The starting design is a 63-residue helical minibinder against the HTH-type transcriptional regulator CymR from Planctomycetia.

Target sequence: MHISAKTEYACLAILELAARYDDPEPATLRSIAERHGAPSRFLVQILLQLKSAGLVASTRGAAGGYRLSRAPAKISLGEVMAAVDGSGAEVTSNTEVDSPISRTLMRAWTEVHEMERAALAAISFADLAEEARGEAANMYYI

Starting design: SMAREAMDMHQRGLLTKIQKKIGVNVWEVYLEFHPDDPEAEFIKDLIKALQEGVPEDEAAAAQ

Predicted complex (target, then binder):
Amino acid sequence: MHISAKTEYACLAILELAARYDDPEPATLRSIAERHGAPSRFLVQILLQLKSAGLVASTRGAAGGYRLSRAPAKISLGEVMAAVDGSGAEVTSNTEVDSPISRTLMRAWTEVHEMERAALAAISFADLAEEARGEAANMYYI
Amino acid sequence: SMAREAMDMHQRGLLTKIQKKIGVNVWEVYLEFHPDDPEAEFIKDLIKALQEGVPEDEAAAAQ
Repeated sequence: MHISAKTEYACLAILELAARYDDPEPATLRSIAERHGAPSRFLVQILLQLKSAGLVASTRGAAGGYRLSRAPAKISLGEVMAAVDGSGAEVTSNTEVDSPISRTLMRAWTEVHEMERAALAAISFADLAEEARGEAANMYYI
Repeated sequence: SMAREAMDMHQRGLLTKIQKKIGVNVWEVYLEFHPDDPEAEFIKDLIKALQEGVPEDEAAAAQ
């Protein structure tokens, strides 16, 4: 599986918002960009896509920023990846050939694709945030 | 078999919460594509065992 820089930054942004979900103060664009080293214009595009997908909400003004629209337990890794990649959920053939061999290959690829989708849907950002806290607790500077 | 290996790892406490959640969803999809698998009943038991350590609200959210 290939993960684009856009997808990686989107997941990091959601994970940060998940880790601070209990904080009523929204995260500013600047704070998210600085923490992850993302160019602000790139992150703006990402946050707009996440907002369009119903994953984040924004508030305006000097105290404005971003928060998750749903609890981290209700947001899957697969959802966030789909929101920014625009990739279809279906396996499609690059050829027009319809044969027993071609159908056999397509069936196998579809099964693997569905298993991947199921695995990504099983991982919530609550799970990821809990794992990240466990890793941070083992660090010298915690 | 892979299912029996997964059950062994579960019984030995070698699976994390995330690995259990992945396993539940992936084995359910496997059964959908292989309804006549000779180990289908064992795989159903495996799914139930993996679900034991998953909070109900988080498991429902993952689906």

Every structure and every effect on binding described here comes from computational prediction, not from measurement.

The binder lays its second helix along a mostly helical stretch of the target. In the middle, binder I22, V26, V29 and Y30 cover a nonpolar patch formed by target M115, A119 and I123, while binder N25 hydrogen-bonds to the backbone of target A118.

Both ends of the site are acidic. At one, binder K17 and K21 form salt bridges with target E130 and D127, respectively, and binder I18 rests on target I123, D127 and E131. At the other, binder F33 lies against target T110, E111 and E114, and binder H34 hydrogen-bonds to E111.

## Design 1: position 18

I18→N scores below the starting design. Isoleucine spans target I123, D127 and E131, whereas asparagine stays against D127 and hydrogen-bonds to E131 but loses I123. Binder K21 also stops packing against D127. The new polar bond probably does not repay the lost nonpolar contact, and the start remains the working design.

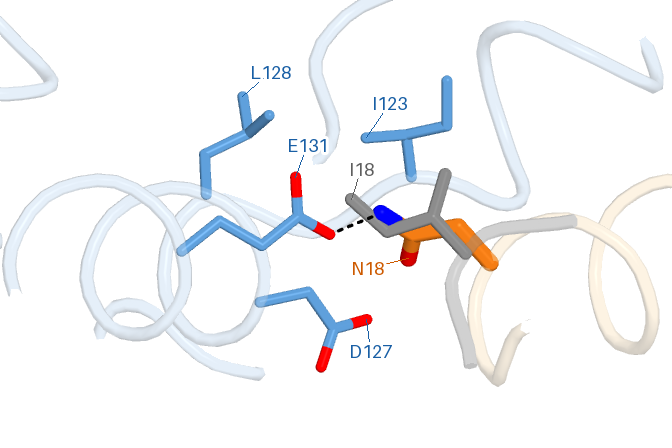
I18→N beside target I123, D127 and E131, with the old side chain in gray, the new one in orange and target residues in blue. Only one of the repeated predictions is pictured each time, with dashes for its possible hydrogen bonds; the description keeps to bonds found in a majority of the models.

## Design 2: position 28

With E28→T, computed binding goes up. Neither side chain at this second-helix position makes steady contact with the target, but binder K21 gains a hydrogen bond to the backbone of target A122. That bond may help, as may removing a negative charge from a binder facing an acidic surface. T28 enters the working design.

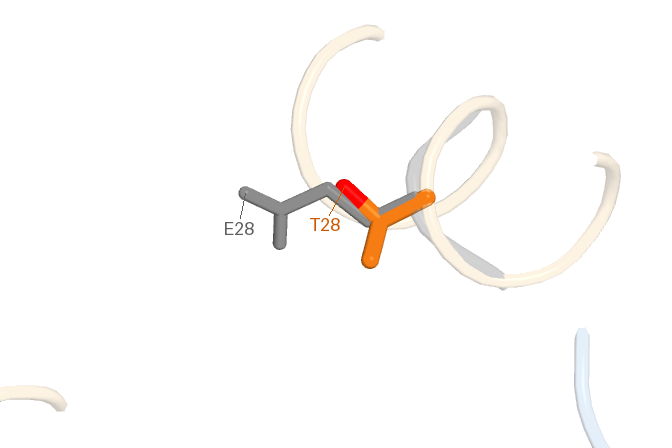
E28→T, with no target residue near enough to draw.

## Design 3: position 19

Q19→E scores above the working design and is carried forward. This residue also lies in the second helix, with no lasting target contact before or after, so the contacts do not explain the gain. Since the substitution adds a negative charge, making the binder less acidic is not a general rule here.

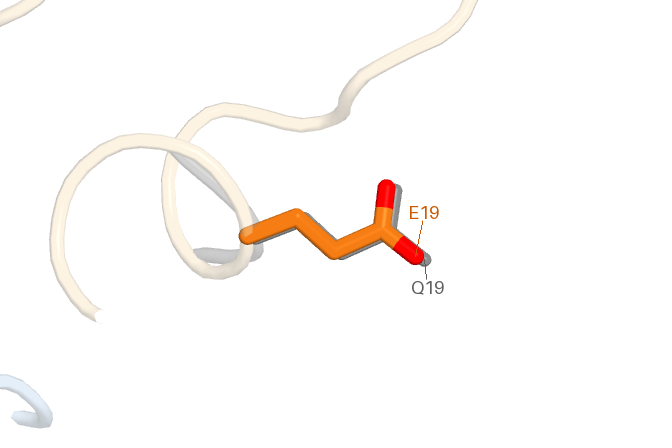
Q19→E, with no target residue within drawing range.

## Design 4: position 41

E41→D leaves computed binding about level. The substitution shortens an acidic side chain in the third helix, and neither version engages the target. The working design keeps E41.

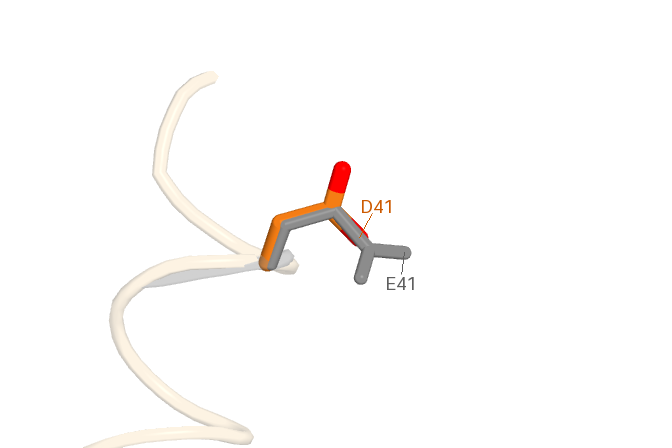
E41→D, with no target residue close enough to appear.

## Design 5: position 21

K21→Y scores far below the working design. Lysine lies against target A122 and D127, hydrogen-bonding to the backbone of the first and forming a salt bridge with the second. With tyrosine, the binder cannot be placed reliably, so its new contacts are unknown. Losing the positive charge beside D127 is a plausible cause, and K21 stays.

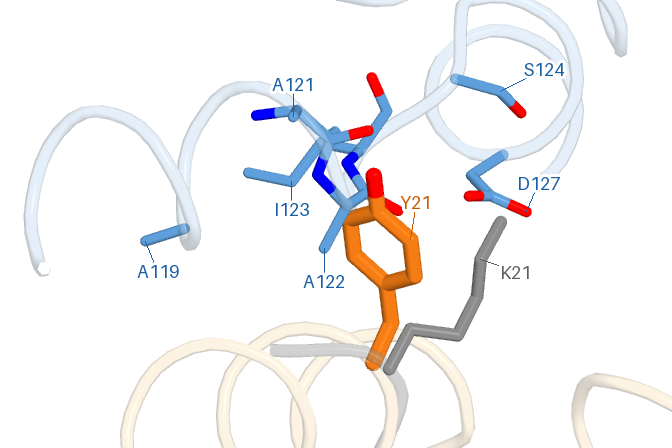
K21→Y overlaid on the earlier design's pose, near target A122, S124 and D127.

## Design 6: position 22

I22→V scores about the same as the working design and is not adopted. Valine is one carbon smaller but still covers target A119 and I123, so either branched nonpolar residue seems to suit this patch. The salt bridge from binder K17 to target E130 disappears at no evident cost, suggesting that it is of secondary importance.

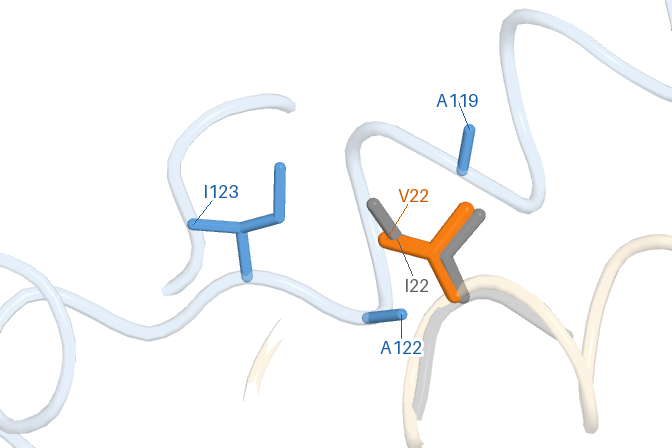
I22→V with target A119, A122 and I123.

## Design 7: position 62

After A62→W, computed binding is essentially unchanged. Alanine, near the end of the third helix, only grazes target A121 and A122, and the much larger tryptophan does no more. The added bulk finds no substantial contact, and A62 is retained.

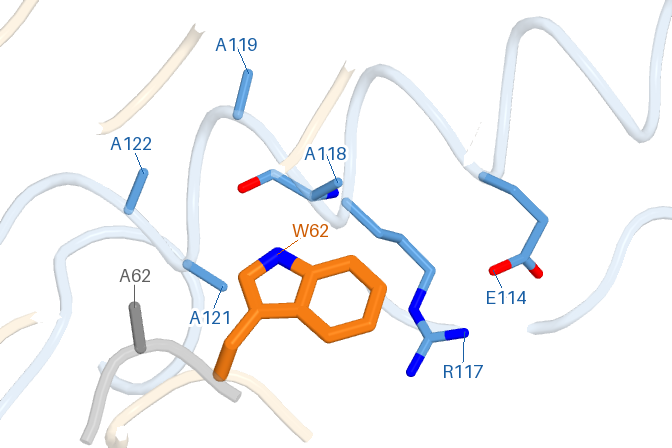
A62→W near target residues including A118, A121 and A122.

## Design 8: position 29

Computed binding goes down with V29→I. Both side chains sit against target E114 and M115, and the one contact lost is the bridge from binder K17 to target E130. Because I22→V loses that bridge harmlessly, the contacts leave the drop unexplained, though the extra carbon may fit less comfortably here. The working design keeps valine.

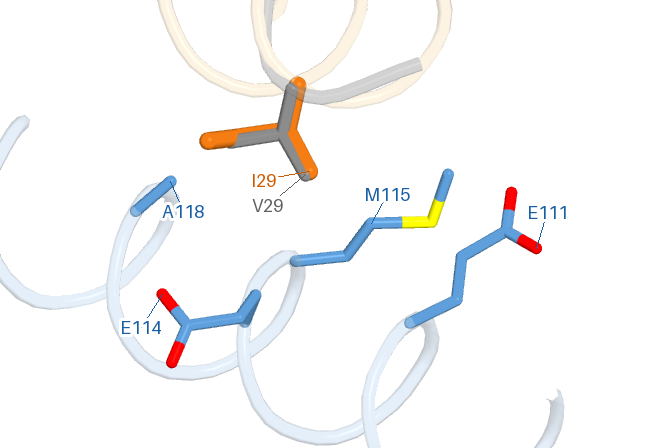
V29→I with target E111, E114, M115 and A118.

## Design 9: position 25

N25→D sends computed binding sharply down. Aspartate still rests against target A118 and A122, but the hydrogen bond to the A118 backbone is gone. An asparagine amide can donate a hydrogen to a backbone carbonyl, which a charged aspartate cannot. The penalty likely combines that loss with placing a negative charge against nonpolar alanines. N25 remains.

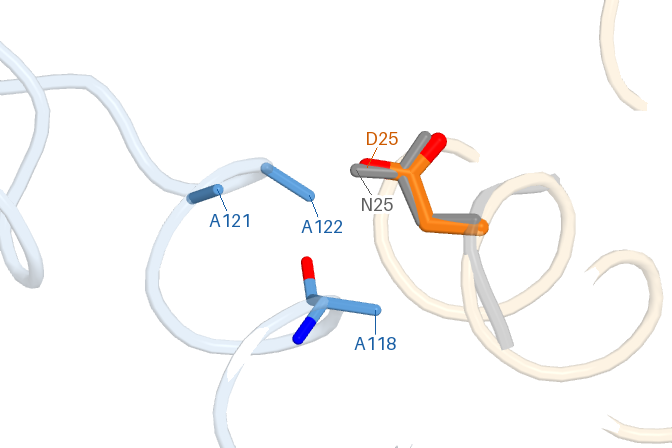
N25→D beside target A118, A121 and A122.

## Design 10: position 2

M2→P scores on a par with the working design. Neither residue has a stable contact with the target. Proline often disrupts helices, but is probably tolerated here because it falls at the very start of the first one. It is not carried forward.

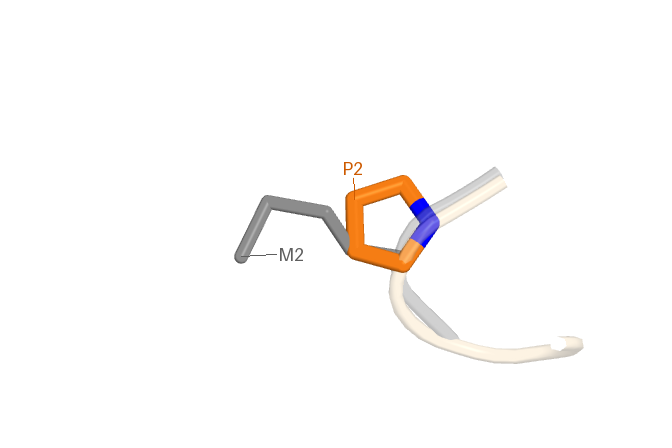
M2→P, with no target residue near enough to show.

## Design 11: position 34

H34→E scores far below the working design. Histidine, in the loop after the second helix, touches target E111 and hydrogen-bonds to it. The glutamate variant has no dependable predicted placement. Repulsion between two carboxylates could contribute, as could the loss of histidine's particular fit. H34 is kept.

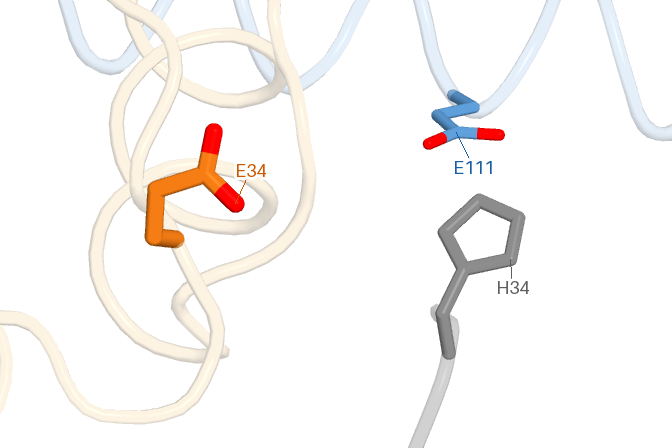
H34→E superimposed on the earlier design's pose, beside target E111.

## Design 12: position 21

With K21→M, computed binding goes down steeply, and the substitution is dropped. Methionine is long and flexible like lysine, but only brushes target A122, giving up both the backbone hydrogen bond and the salt bridge to target D127. Binder K17 now lies against D127 and loses its bridge to target E130. Length alone apparently cannot replace lysine's charged tip.

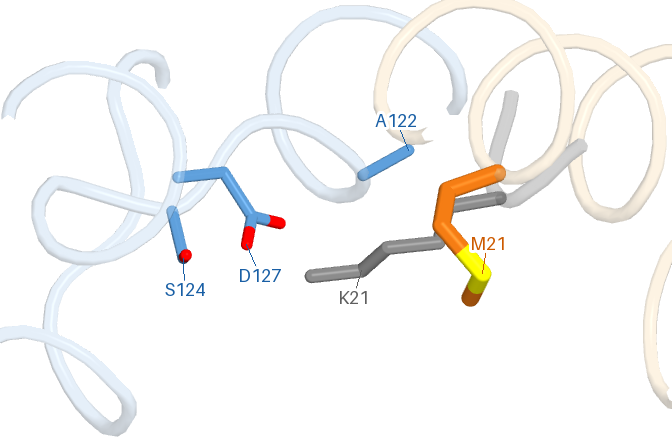
K21→M with target A122, S124 and D127.

## Design 13: position 34

H34→R scores far below the working design. Arginine could in principle pair with target E111, histidine's partner, yet the prediction yields no trustworthy arrangement of the complex. Since both an acidic and a basic replacement fare badly, size and geometry may matter more here than charge. Histidine stays.

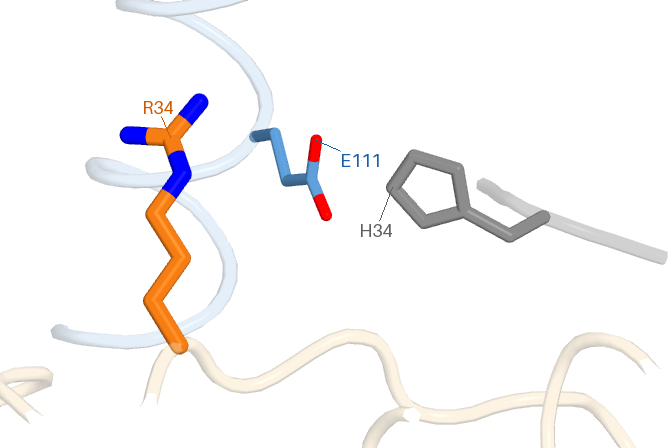
H34→R laid over the earlier design's pose, next to target E111.

## Design 14: position 61

A61→F makes little difference to computed binding. In the third helix, alanine scarcely reaches target A73, whereas phenylalanine settles against it. This added contact lies outside the main site and seems to bring no net benefit, so the working design keeps A61.

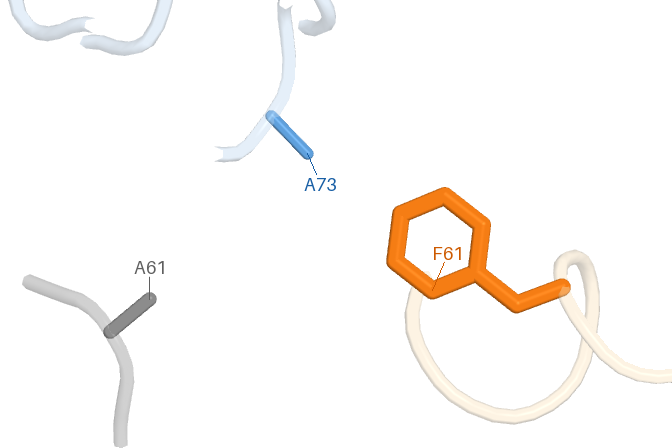
A61→F beside target A73, with the old binder overlaid on the new pose.

## Design 15: position 22

I22→T brings computed binding down by a wide margin. Isoleucine covers target A119 and I123, while the threonine variant cannot be positioned with confidence. Threonine is close in shape to the tolerated valine, with a hydroxyl in place of one methyl group. That comparison points to polarity against the nonpolar patch as the likely problem. I22 is retained.

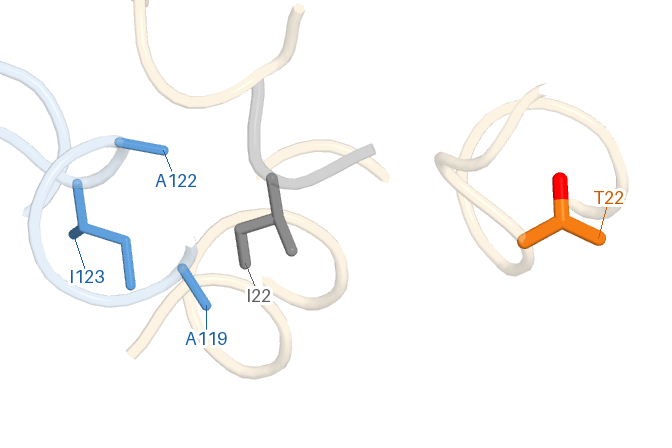
I22→T placed on the earlier design's pose, with target A119, A122 and I123.

## Design 16: position 21

K21→Q scores far below the working design. Glutamine preserves the hydrogen bond to the target A122 backbone and makes another to target D127, but lacks lysine's salt bridge and its packing against both residues. The bridge from binder K17 to target E130 is lost too. Together with tyrosine and methionine, this suggests that the position needs a positive charge on a long side chain. K21 remains.

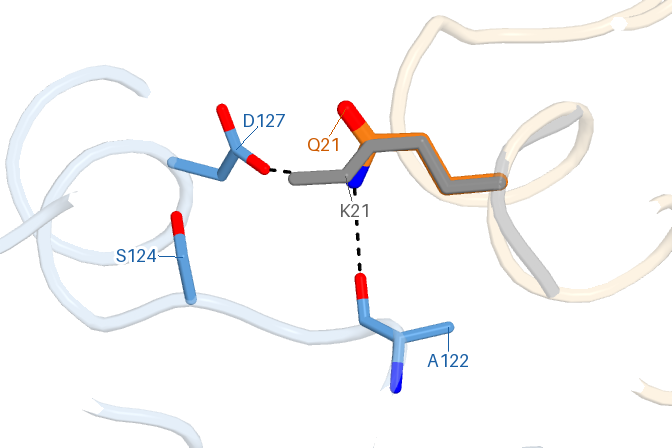
K21→Q beside target A122, S124 and D127.

## Design 17: position 55

Computed binding goes up with P55→A, which joins the working design. Neither residue holds a contact with the target, so the interface offers no direct explanation. Alanine favors helices and restores a backbone amide hydrogen, which might change how the third helix supports the fold.

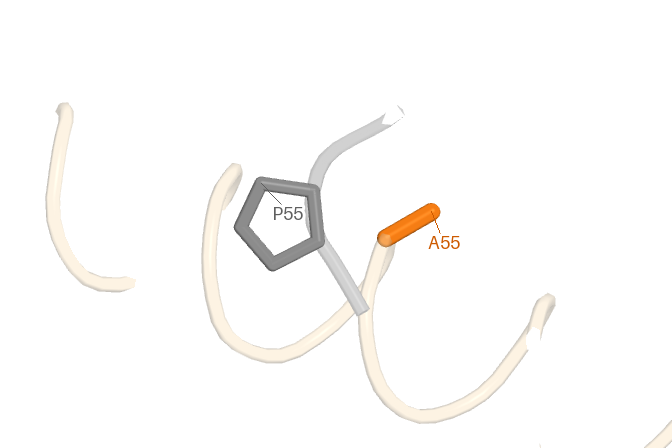
P55→A, with no target residue close enough to draw.

## Design 18: position 34

H34→Y scores far below the working design and is not kept. Like histidine, tyrosine touches target E111 and hydrogen-bonds to it, but binder V29 loses its contact with target M115. The larger ring may disturb how the neighboring helix sits. Taken with glutamate and arginine, this suggests that histidine's compact shape matters along with its hydrogen bond.

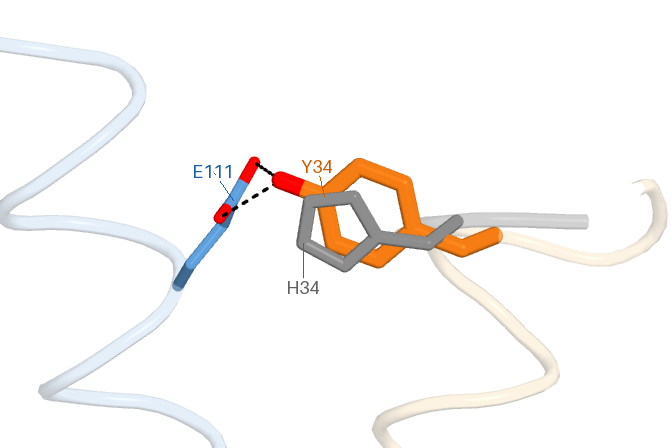
H34→Y beside target E111.

## The final design

The best design overall carries Q19→E + E28→T + P55→A.

Final sequence: SMAREAMDMHQRGLLTKIEKKIGVNVWTVYLEFHPDDPEAEFIKDLIKALQEGVAEDEAAAAQ

It scores far above the start, and its interface is predicted with confidence. None of the three substituted residues contacts the target steadily, so their effects are presumably indirect. Relative to the start, binder K21 gains the hydrogen bond to target A122, binder K17 bridges to target D127 as well as E130, and binder F33 also reaches target R107. Binder I18 no longer rests on target I123, so that contact alone may not account for the I18→N result.

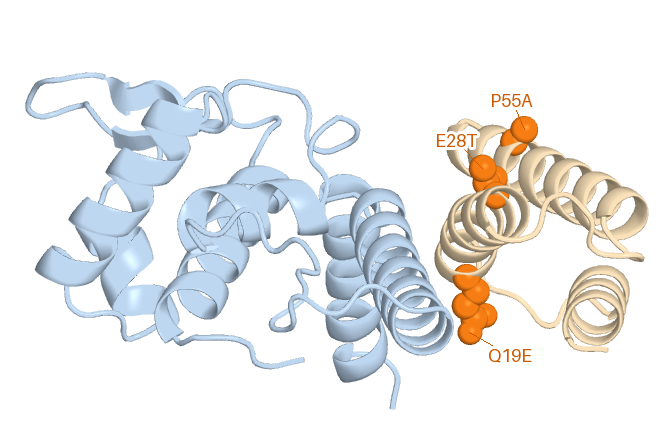
The final complex, with the target in pale blue, the binder in pale orange and the side chains from Q19→E + E28→T + P55→A as orange spheres.

## What this target wants

The predictions favor a helix with a nonpolar center and three precisely matched polar residues. These are lysine at binder position 21 for target D127 and the A122 backbone, asparagine at 25 for the target A118 backbone, and histidine in the following loop at 34 for target E111.

Among the binder's nonpolar positions, 22 takes isoleucine or valine, 29 prefers valine to isoleucine, and 18 prefers isoleucine to asparagine. Binder K17, V26, Y30 and F33 also contact the target, but alternatives there are untested.

The predictions argue against a neutral residue at 21, a polar one at 22, aspartate at 25, and glutamate, arginine or tyrosine at 34. Aromatic bulk at 61 or 62 brings no computed gain. They favor preserving the contact face, along with E19, T28 and A55 away from it.